User: How does a nanobody grip a surface that mixes exposed backbone, hydrophobic side chains and charges? That is the problem posed by this site on the bacterial UPF0251 protein H5P30_00490.

Target sequence: MRPSKCRFVEFHPEVRLFKPQGIPAAGLSTIELQADELEALRLVDHEGLHHSQAGQRMGVSRATLGRILERARAKVADALLHGHALAIQRK

Starting nanobody: QVQLQESGGGLVEAGGSLRLSCLGSGLTSNFSIDGWFRQAPGKEREFVASILRNGGSTNYADSVKGRFTISRDNAKNTVYLQMSSLKPEDTAVYYCAGSENVYNRVWGQGTQVTVSS

The two are predicted to dock like this:
């Protein structure tokens, strides 16, 4: 069997944890950013795609992309405002 | 003067359930209770569960996934931890925590959970 198109090659960022500087991780709550949430942020907020185009790229409806993006944005905002660690899910 | 008070701890047999509550008082508009931690004797405090202020997403330590559920009621300034299928290794003092910002972290005094075999 050839390697079954292993996803680790496509979603393997070297940095998987973002946290406030100077605060020990043991005292921080961790928010997990899912792989699809990060992808939605990348396509819409970094690359500037409209929701319908981003949805097509992800294989989901425009409505589903919107819900994923809403969750992703809430997680990032909460972490920045309240000093949480963001952990990036490995897909 | 933000204060957090845990309640609901106690002695329970393995396989049992408990519900912990974290009540906030003196909260500012920017303060958010965000998670539960625990500390067993001789060990460092460890993360258990977290929840966004809007309640929309939760996260759990691997050791408790599927057994513990965090929830919140912002109108009551309360965050809950529903624990089920409890094991002796869940024995610890459980703390809730919150912050206004990263430099103003507040901890509760803790509630003891003891799970007998």
């Amino acid at each position: 069997m050839r390697p079954s198109k292993c996803r680790f090659v496509e979603f393997h960022p070297e940095v998987r944890l973002f946290k406030p500087q100077g605060i020990p991780a043991a005292g921080l709550s961790t928010i997990e950013l899912q792989a699809d949430e990060l992808e939605a942020l990348r396509l819409v907020d970094h690359e500037g795609l409209h929701h319908s185009q981003a949805g097509q790229r992800m294989g989901v409806s425009r409505a589903t992309l919107g819900r994923i993006l809403e969750r992703a944005r809430a997680k990032v905002a909460d972490a920045l405002l309240h000093g949480h660690a963001l952990a990036i899910q490995r897909k | 003067q933000v204060q957090l008070q845990e309640s609901g701890g106690g002695l329970v047999e393995a396989g049992g359930s408990l519900r912990l509550s974290c009540l906030g008082s003196g909260l500012t508009s920017n303060f958010s209770i965000d998670g539960w931690f625990r500390q067993a004797p001789g060990k460092e405090r460890e993360f258990v569960a977290s929840i966004l202020r809007n309640g929309g997403s939760t996260n759990y330590a691997d050791s408790v996934k599927g057994r513990f559920t965090i929830s919140r009621d912002n109108a009551k300034n309360t965050v809950y931890l529903q624990m089920s299928s409890l094991k002796p290794e869940d024995t610890a003092v459980y703390y809730c925590a919150g912050s206004e910002n990263v430099y103003n972290r507040v901890w509760g005094q803790g509630t003891q959970v003891t799970v007998s075999s």

Reply: Polar groups that lose their water need new partners, and nonpolar ones need a close fit. The site spans loops, a short strand and a helix. All structures and outcomes here are computational predictions, not assay results. Numbering is sequential along each chain, not by an antibody scheme.

User: Every change is to the binder, and the starting design is the current lead. Rate S50→D/R105→Q: helps, hurts, or neutral?

Reply: It hurts predicted binding. In the lead, S50 in CDR2 hydrogen-bonds to the target's T30 backbone, and R105 in CDR3 to its G27 backbone and S29. The variant has no reliable pose. Glutamine's shorter reach or a buried aspartate could be responsible.

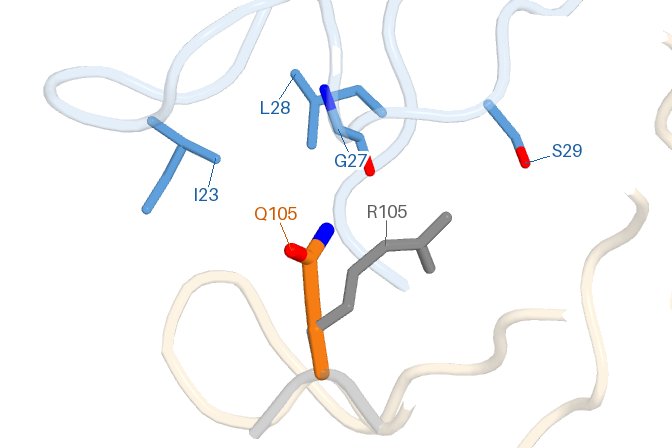
R105→Q overlaid on the earlier pose near G27 and S29, with the old side chain gray, the new one orange and target residues blue. Only one of the repeated predictions is pictured each time, with dashes for its possible hydrogen bonds; a bond that most other predictions lack is treated as absent in the text.

User: Does S57→G/R105→K improve complementarity with the target?

Reply: No, predicted binding worsens, and the pose is uncertain. Glycine removes the CDR2 side chain resting on the target's K75. Lysine keeps arginine's charge but lacks its branched array of hydrogen-bond donors. Either loss could matter.

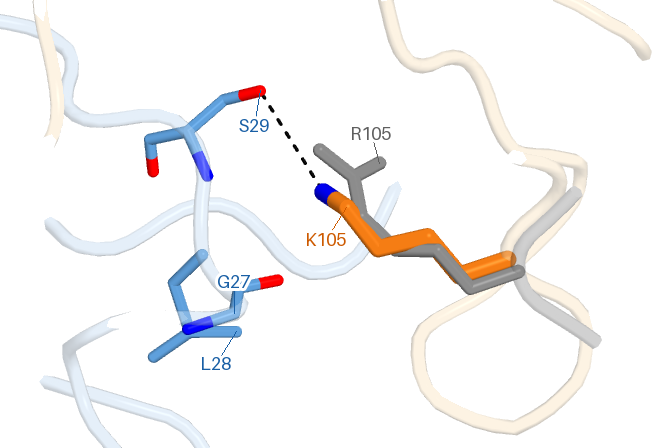
R105→K beside target G27, L28 and S29.

User: Does S32→G/N59→S compromise binding relative to the current lead?

Reply: No, it's a predicted improvement and becomes the lead. In CDR2, S59 trades asparagine's bond to the target's T30 backbone for one to the E32 backbone, and packs against I31 and E32. Framework K65 gains a salt bridge to E32, and F37 reaches target S29. Meanwhile, CDR1 position 32 loses contact with target H82, and S99 loses its bond to that residue's backbone. The smaller side chains may let the binder reseat, though neither change is isolated.

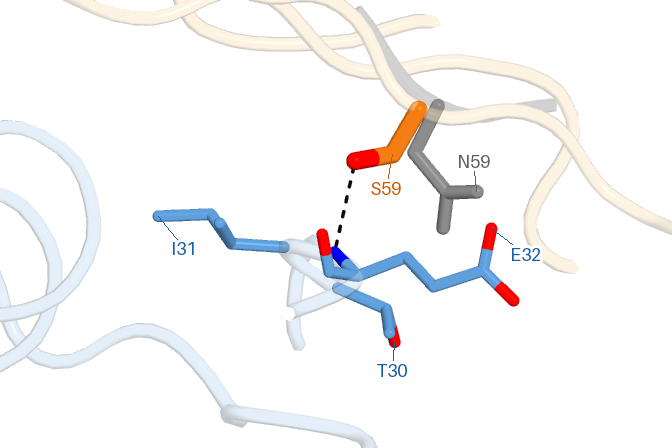
N59→S beside target T30, I31 and E32.

User: Would the L52→A variant outcompete the current lead?

Reply: No, it is predicted to lose badly. L52 in CDR2 lies against the target's I31 and helix residues A74, K75 and D78. Alanine yields no dependable pose, probably because a methyl group cannot fill that space.

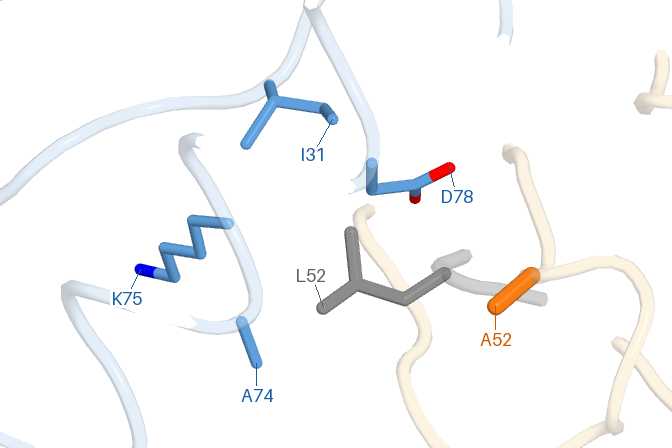
L52→A facing target I31, A74, K75 and D78.

User: Would you expect R53→G/S59→N to loosen the binder's hold?

Reply: Yes, the predicted hold loosens greatly, with no settled pose. R53 in CDR2 leans on target H82 and bonds to D78 through its own backbone. Glycine could keep that bond but adds flexibility, while restoring asparagine may undo the fit at target E32.

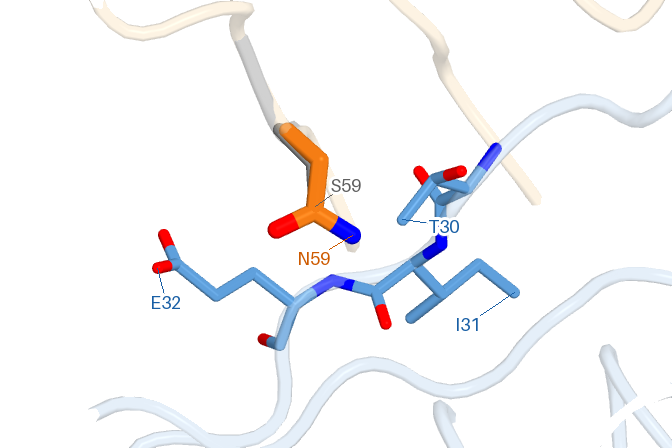
S59→N overlaid on the earlier pose near target T30, I31 and E32.

User: Is G35→N/E100→M likely to be harmful?

Reply: Yes, likely very harmful, and the model cannot place the variant reliably. G35 in CDR1 only grazes target S29, and E100 in CDR3 has no consistent contact. Those contacts don't explain the loss, though crowding at position 35 is possible.

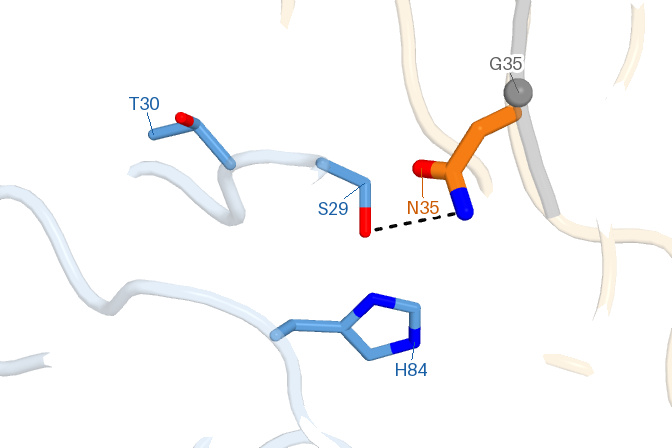
G35→N near target S29, T30 and H84.

User: Rate R105→S: helps, hurts, or neutral?

Reply: It hurts severely in the prediction, leaving no trustworthy pose. This change stands alone, so arginine itself matters. Serine is presumably too short to bridge the target's G27 backbone and S29.

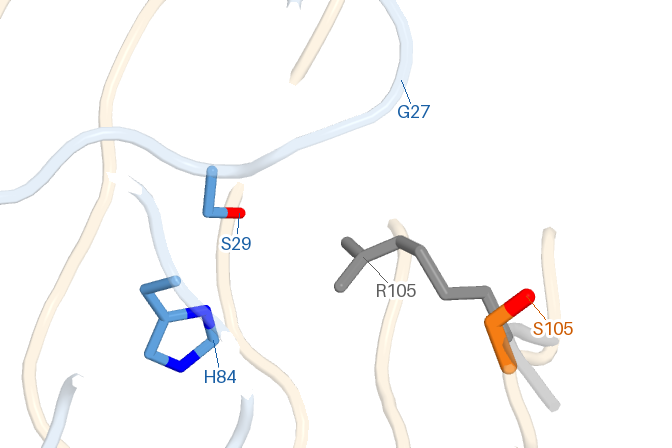
R105→S overlaid on the earlier pose near target G27, S29 and H84.

User: Does G35→D/L52→W/S57→Y improve complementarity?

Reply: No, predicted binding is far worse and the placement unclear. Two large rings replace the side chains lying against the target's helix around K75, and a charge replaces the glycine beside S29. Overcrowding is plausible, but the blame can't be divided.

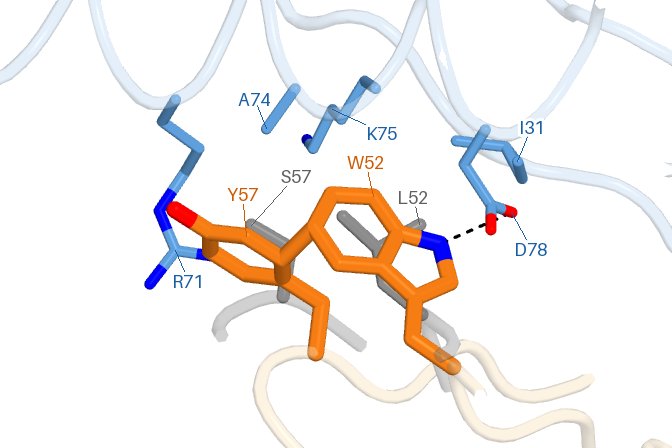
L52→W/S57→Y near target I31, R71, A74, K75 and D78.

User: Does R105→Y compromise binding?

Reply: Yes, heavily, according to the prediction, which finds no convincing pose. Tyrosine is large and can donate a hydrogen bond, but its rigid, neutral ring probably cannot reproduce arginine's bonds to target G27 and S29.

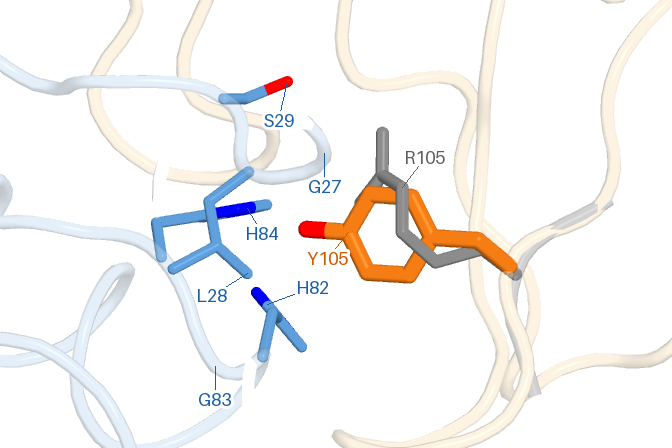
R105→Y overlaid on the earlier pose near target G27, S29 and H84.

User: Would N101→S/R105→Y outcompete the current lead?

Reply: No, it is expected to fall far behind, again without a reliable pose. N101 in CDR3 has no lasting target contact, and serine there fails to rescue the tyrosine, which is damaging by itself.

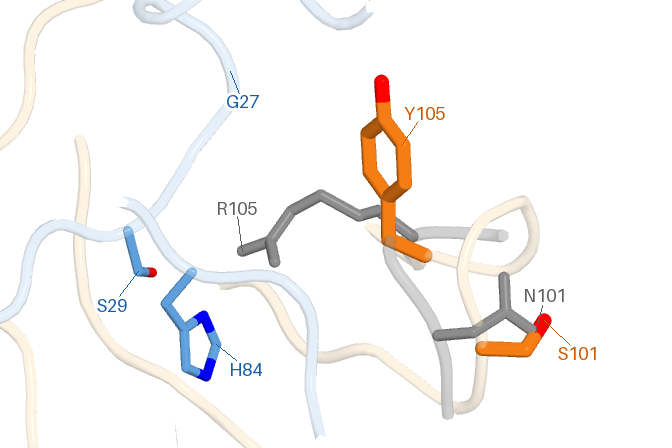
N101→S/R105→Y overlaid on the earlier pose near target G27, S29 and H84.

User: Would you expect L52→I/Y103→H to loosen the hold?

Reply: No, the predicted hold tightens, and this becomes the lead. I52 keeps the target's I31, A74 and D78 but gives up K75. In CDR3, H103 only brushes target I23, where tyrosine packed against it. These lighter contacts don't explain the gain. Isoleucine's branching may suit the patch, but either change could be responsible.

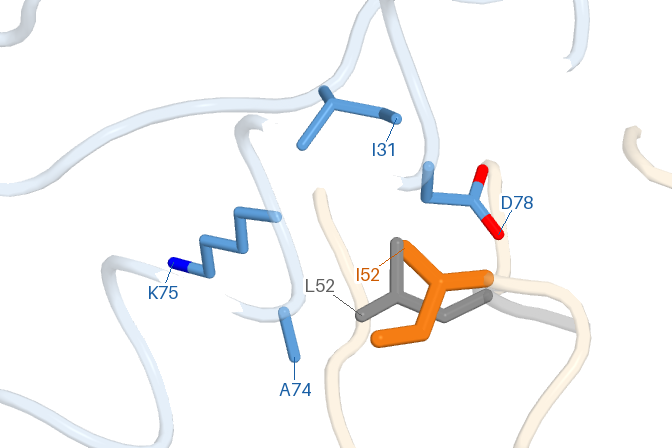
L52→I facing target I31, A74, K75 and D78.

User: Is R53→W/S59→N/V102→I likely to be harmful?

Reply: Yes, likely very harmful, with no secure pose in the model. The variant alters R53 beside target D78 and H82, and enlarges V102 in CDR3, which touches P20, I23 and G83. It also restores N59, as another losing variant does. That casts suspicion on asparagine, but both variants replace R53 too.

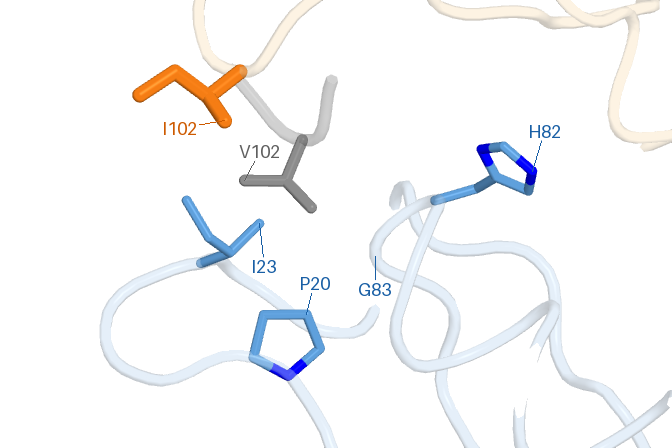
V102→I overlaid on the earlier pose near target P20, I23, H82 and G83.

User: Rate D34→V/I52→L: helps, hurts, or neutral?

Reply: It hurts predicted binding greatly, and the pose is unresolved. D34 in CDR1 hydrogen-bonds to target S29 and lies against H84, and valine's side chain cannot make that bond. Since leucine at 52 serves in earlier leads, D34→V is the likelier cause.

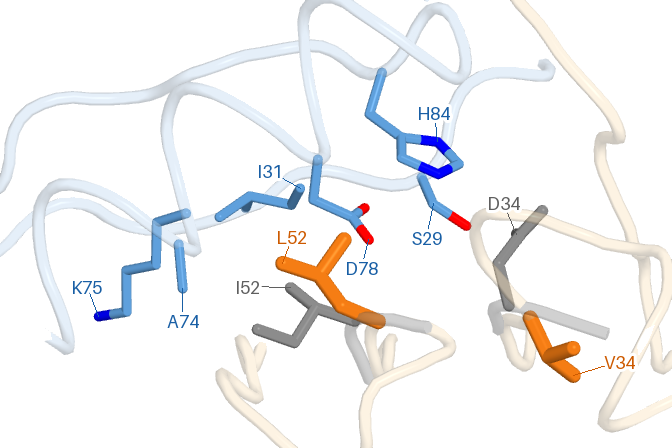
D34→V/I52→L overlaid on the earlier pose near target S29, I31, D78 and H84.

User: Does S59→R improve complementarity?

Reply: No, predicted binding worsens sharply, and no clear pose emerges. Arginine might seem a natural partner for target E32, but serine sits against I31 and E32 and bonds to the latter's backbone. A long side chain probably doesn't fit there.

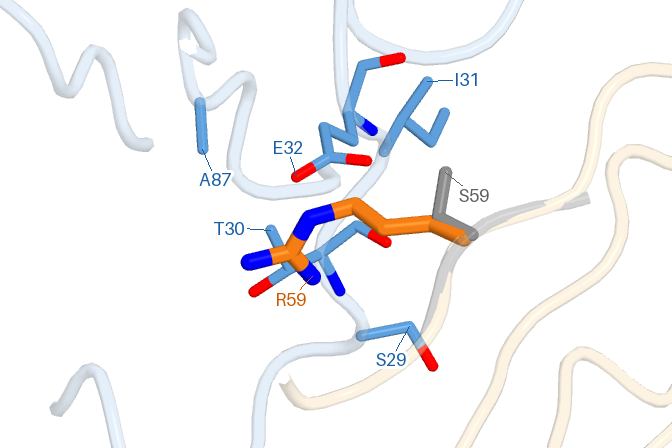
S59→R overlaid on the earlier pose near target T30, I31 and E32.

User: Does S99→K compromise binding?

Reply: No, it's a predicted improvement and becomes the lead. S99 in CDR3 hardly reaches target H82, whereas lysine hydrogen-bonds to the backbones of both H82 and G83. Its length and positive tip probably suit the carbonyls exposed where the helix ends.

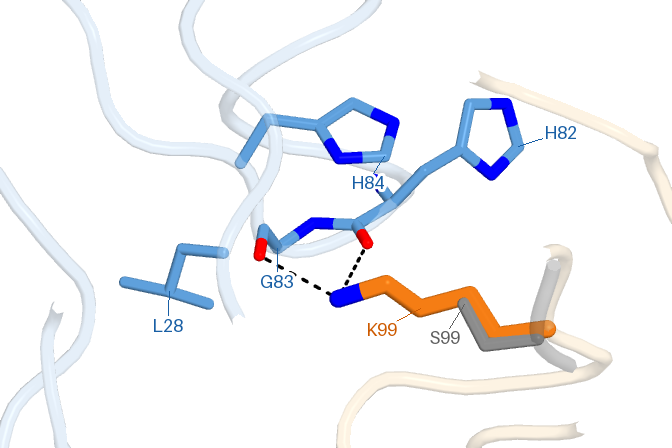
S99→K beside target H82, G83 and H84.

User: Would S50→L/N101→G/V102→W outcompete the current lead?

Reply: Yes, it is predicted to, and it takes over as the lead. L50 exchanges serine's bond to the target's T30 backbone for packing on I31 and H84. Valine at 102 touches only I23 in the preceding lead, while tryptophan covers P20, I23, H82 and G83 and bonds to the L80 backbone. G101 skims target L81 and H82, where asparagine had no stable contact, and K99 loses its bond to G83. Burying more nonpolar surface may explain the gain, though no single change can claim it.

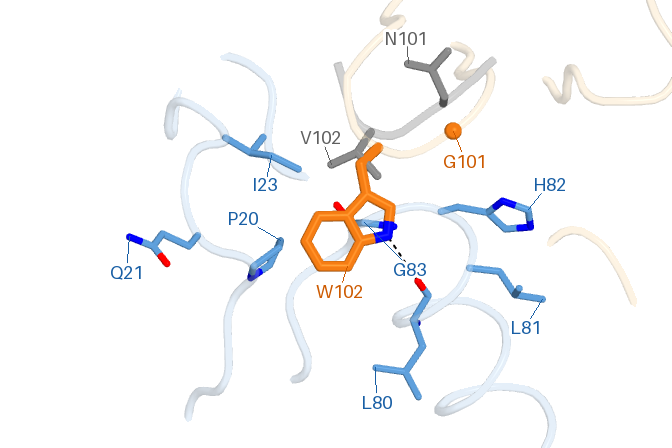
N101→G/V102→W near target P20, I23, L80, L81, H82 and G83.

User: Would you expect S57→D/K99→D to loosen the hold?

Reply: Yes, the predicted hold is far looser, with no credible pose. In the lead, S57 rests on target K75 and K99 on H84. Aspartate at 57 could in principle pair with K75, but at 99 it shortens the side chain and puts negative charge near backbone carbonyls. That may be the costlier change.

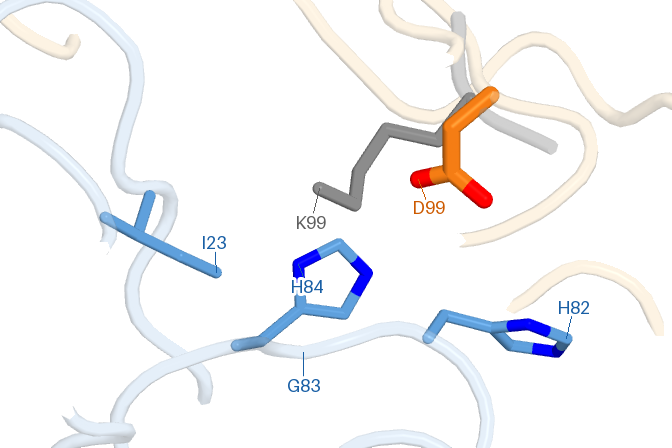
K99→D overlaid on the earlier pose near target H82, G83 and H84.

User: Which design is best overall, and what does this target want?

Reply: The best carries S32→G/S50→L/L52→I/N59→S/S99→K/N101→G/V102→W/Y103→H. It is predicted to bind far better than the start, with a confidently modelled interface.

Final sequence: QVQLQESGGGLVEAGGSLRLSCLGSGLTSNFGIDGWFRQAPGKEREFVALIIRNGGSTSYADSVKGRFTISRDNAKNTVYLQMSSLKPEDTAVYYCAGKEGWHNRVWGQGTQVTVSS

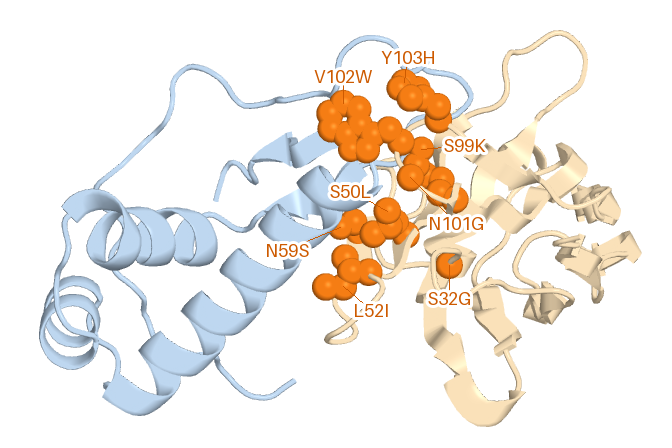
The final complex, with the target pale blue, the binder pale orange and side chains that differ from the start as orange spheres.

The predictions favor arginine at binder position 105 to bridge target G27 and S29, a branched aliphatic residue at 52 against I31 and the helix, serine at 59 beside E32, and lysine at 99 near H82 to H84. Single changes at these four positions give the clearest evidence.

From combined changes, they also favor leucine at 50 against target I31 and H84, tryptophan at 102 between P20, I23 and the helix end, and keeping the binder's D34, G35, R53 and S57. Framework F37, F47 and W107 cover the target's A26 to T30 stretch, while K65 pairs with E32.

Avoid replacing R105, shrinking position 52 to alanine or putting arginine at 59. Less certainly, avoid large rings at 52 and 57 and an acid at 99. In these predictions, a nearby opposite charge seems to help only if the side chain also fits.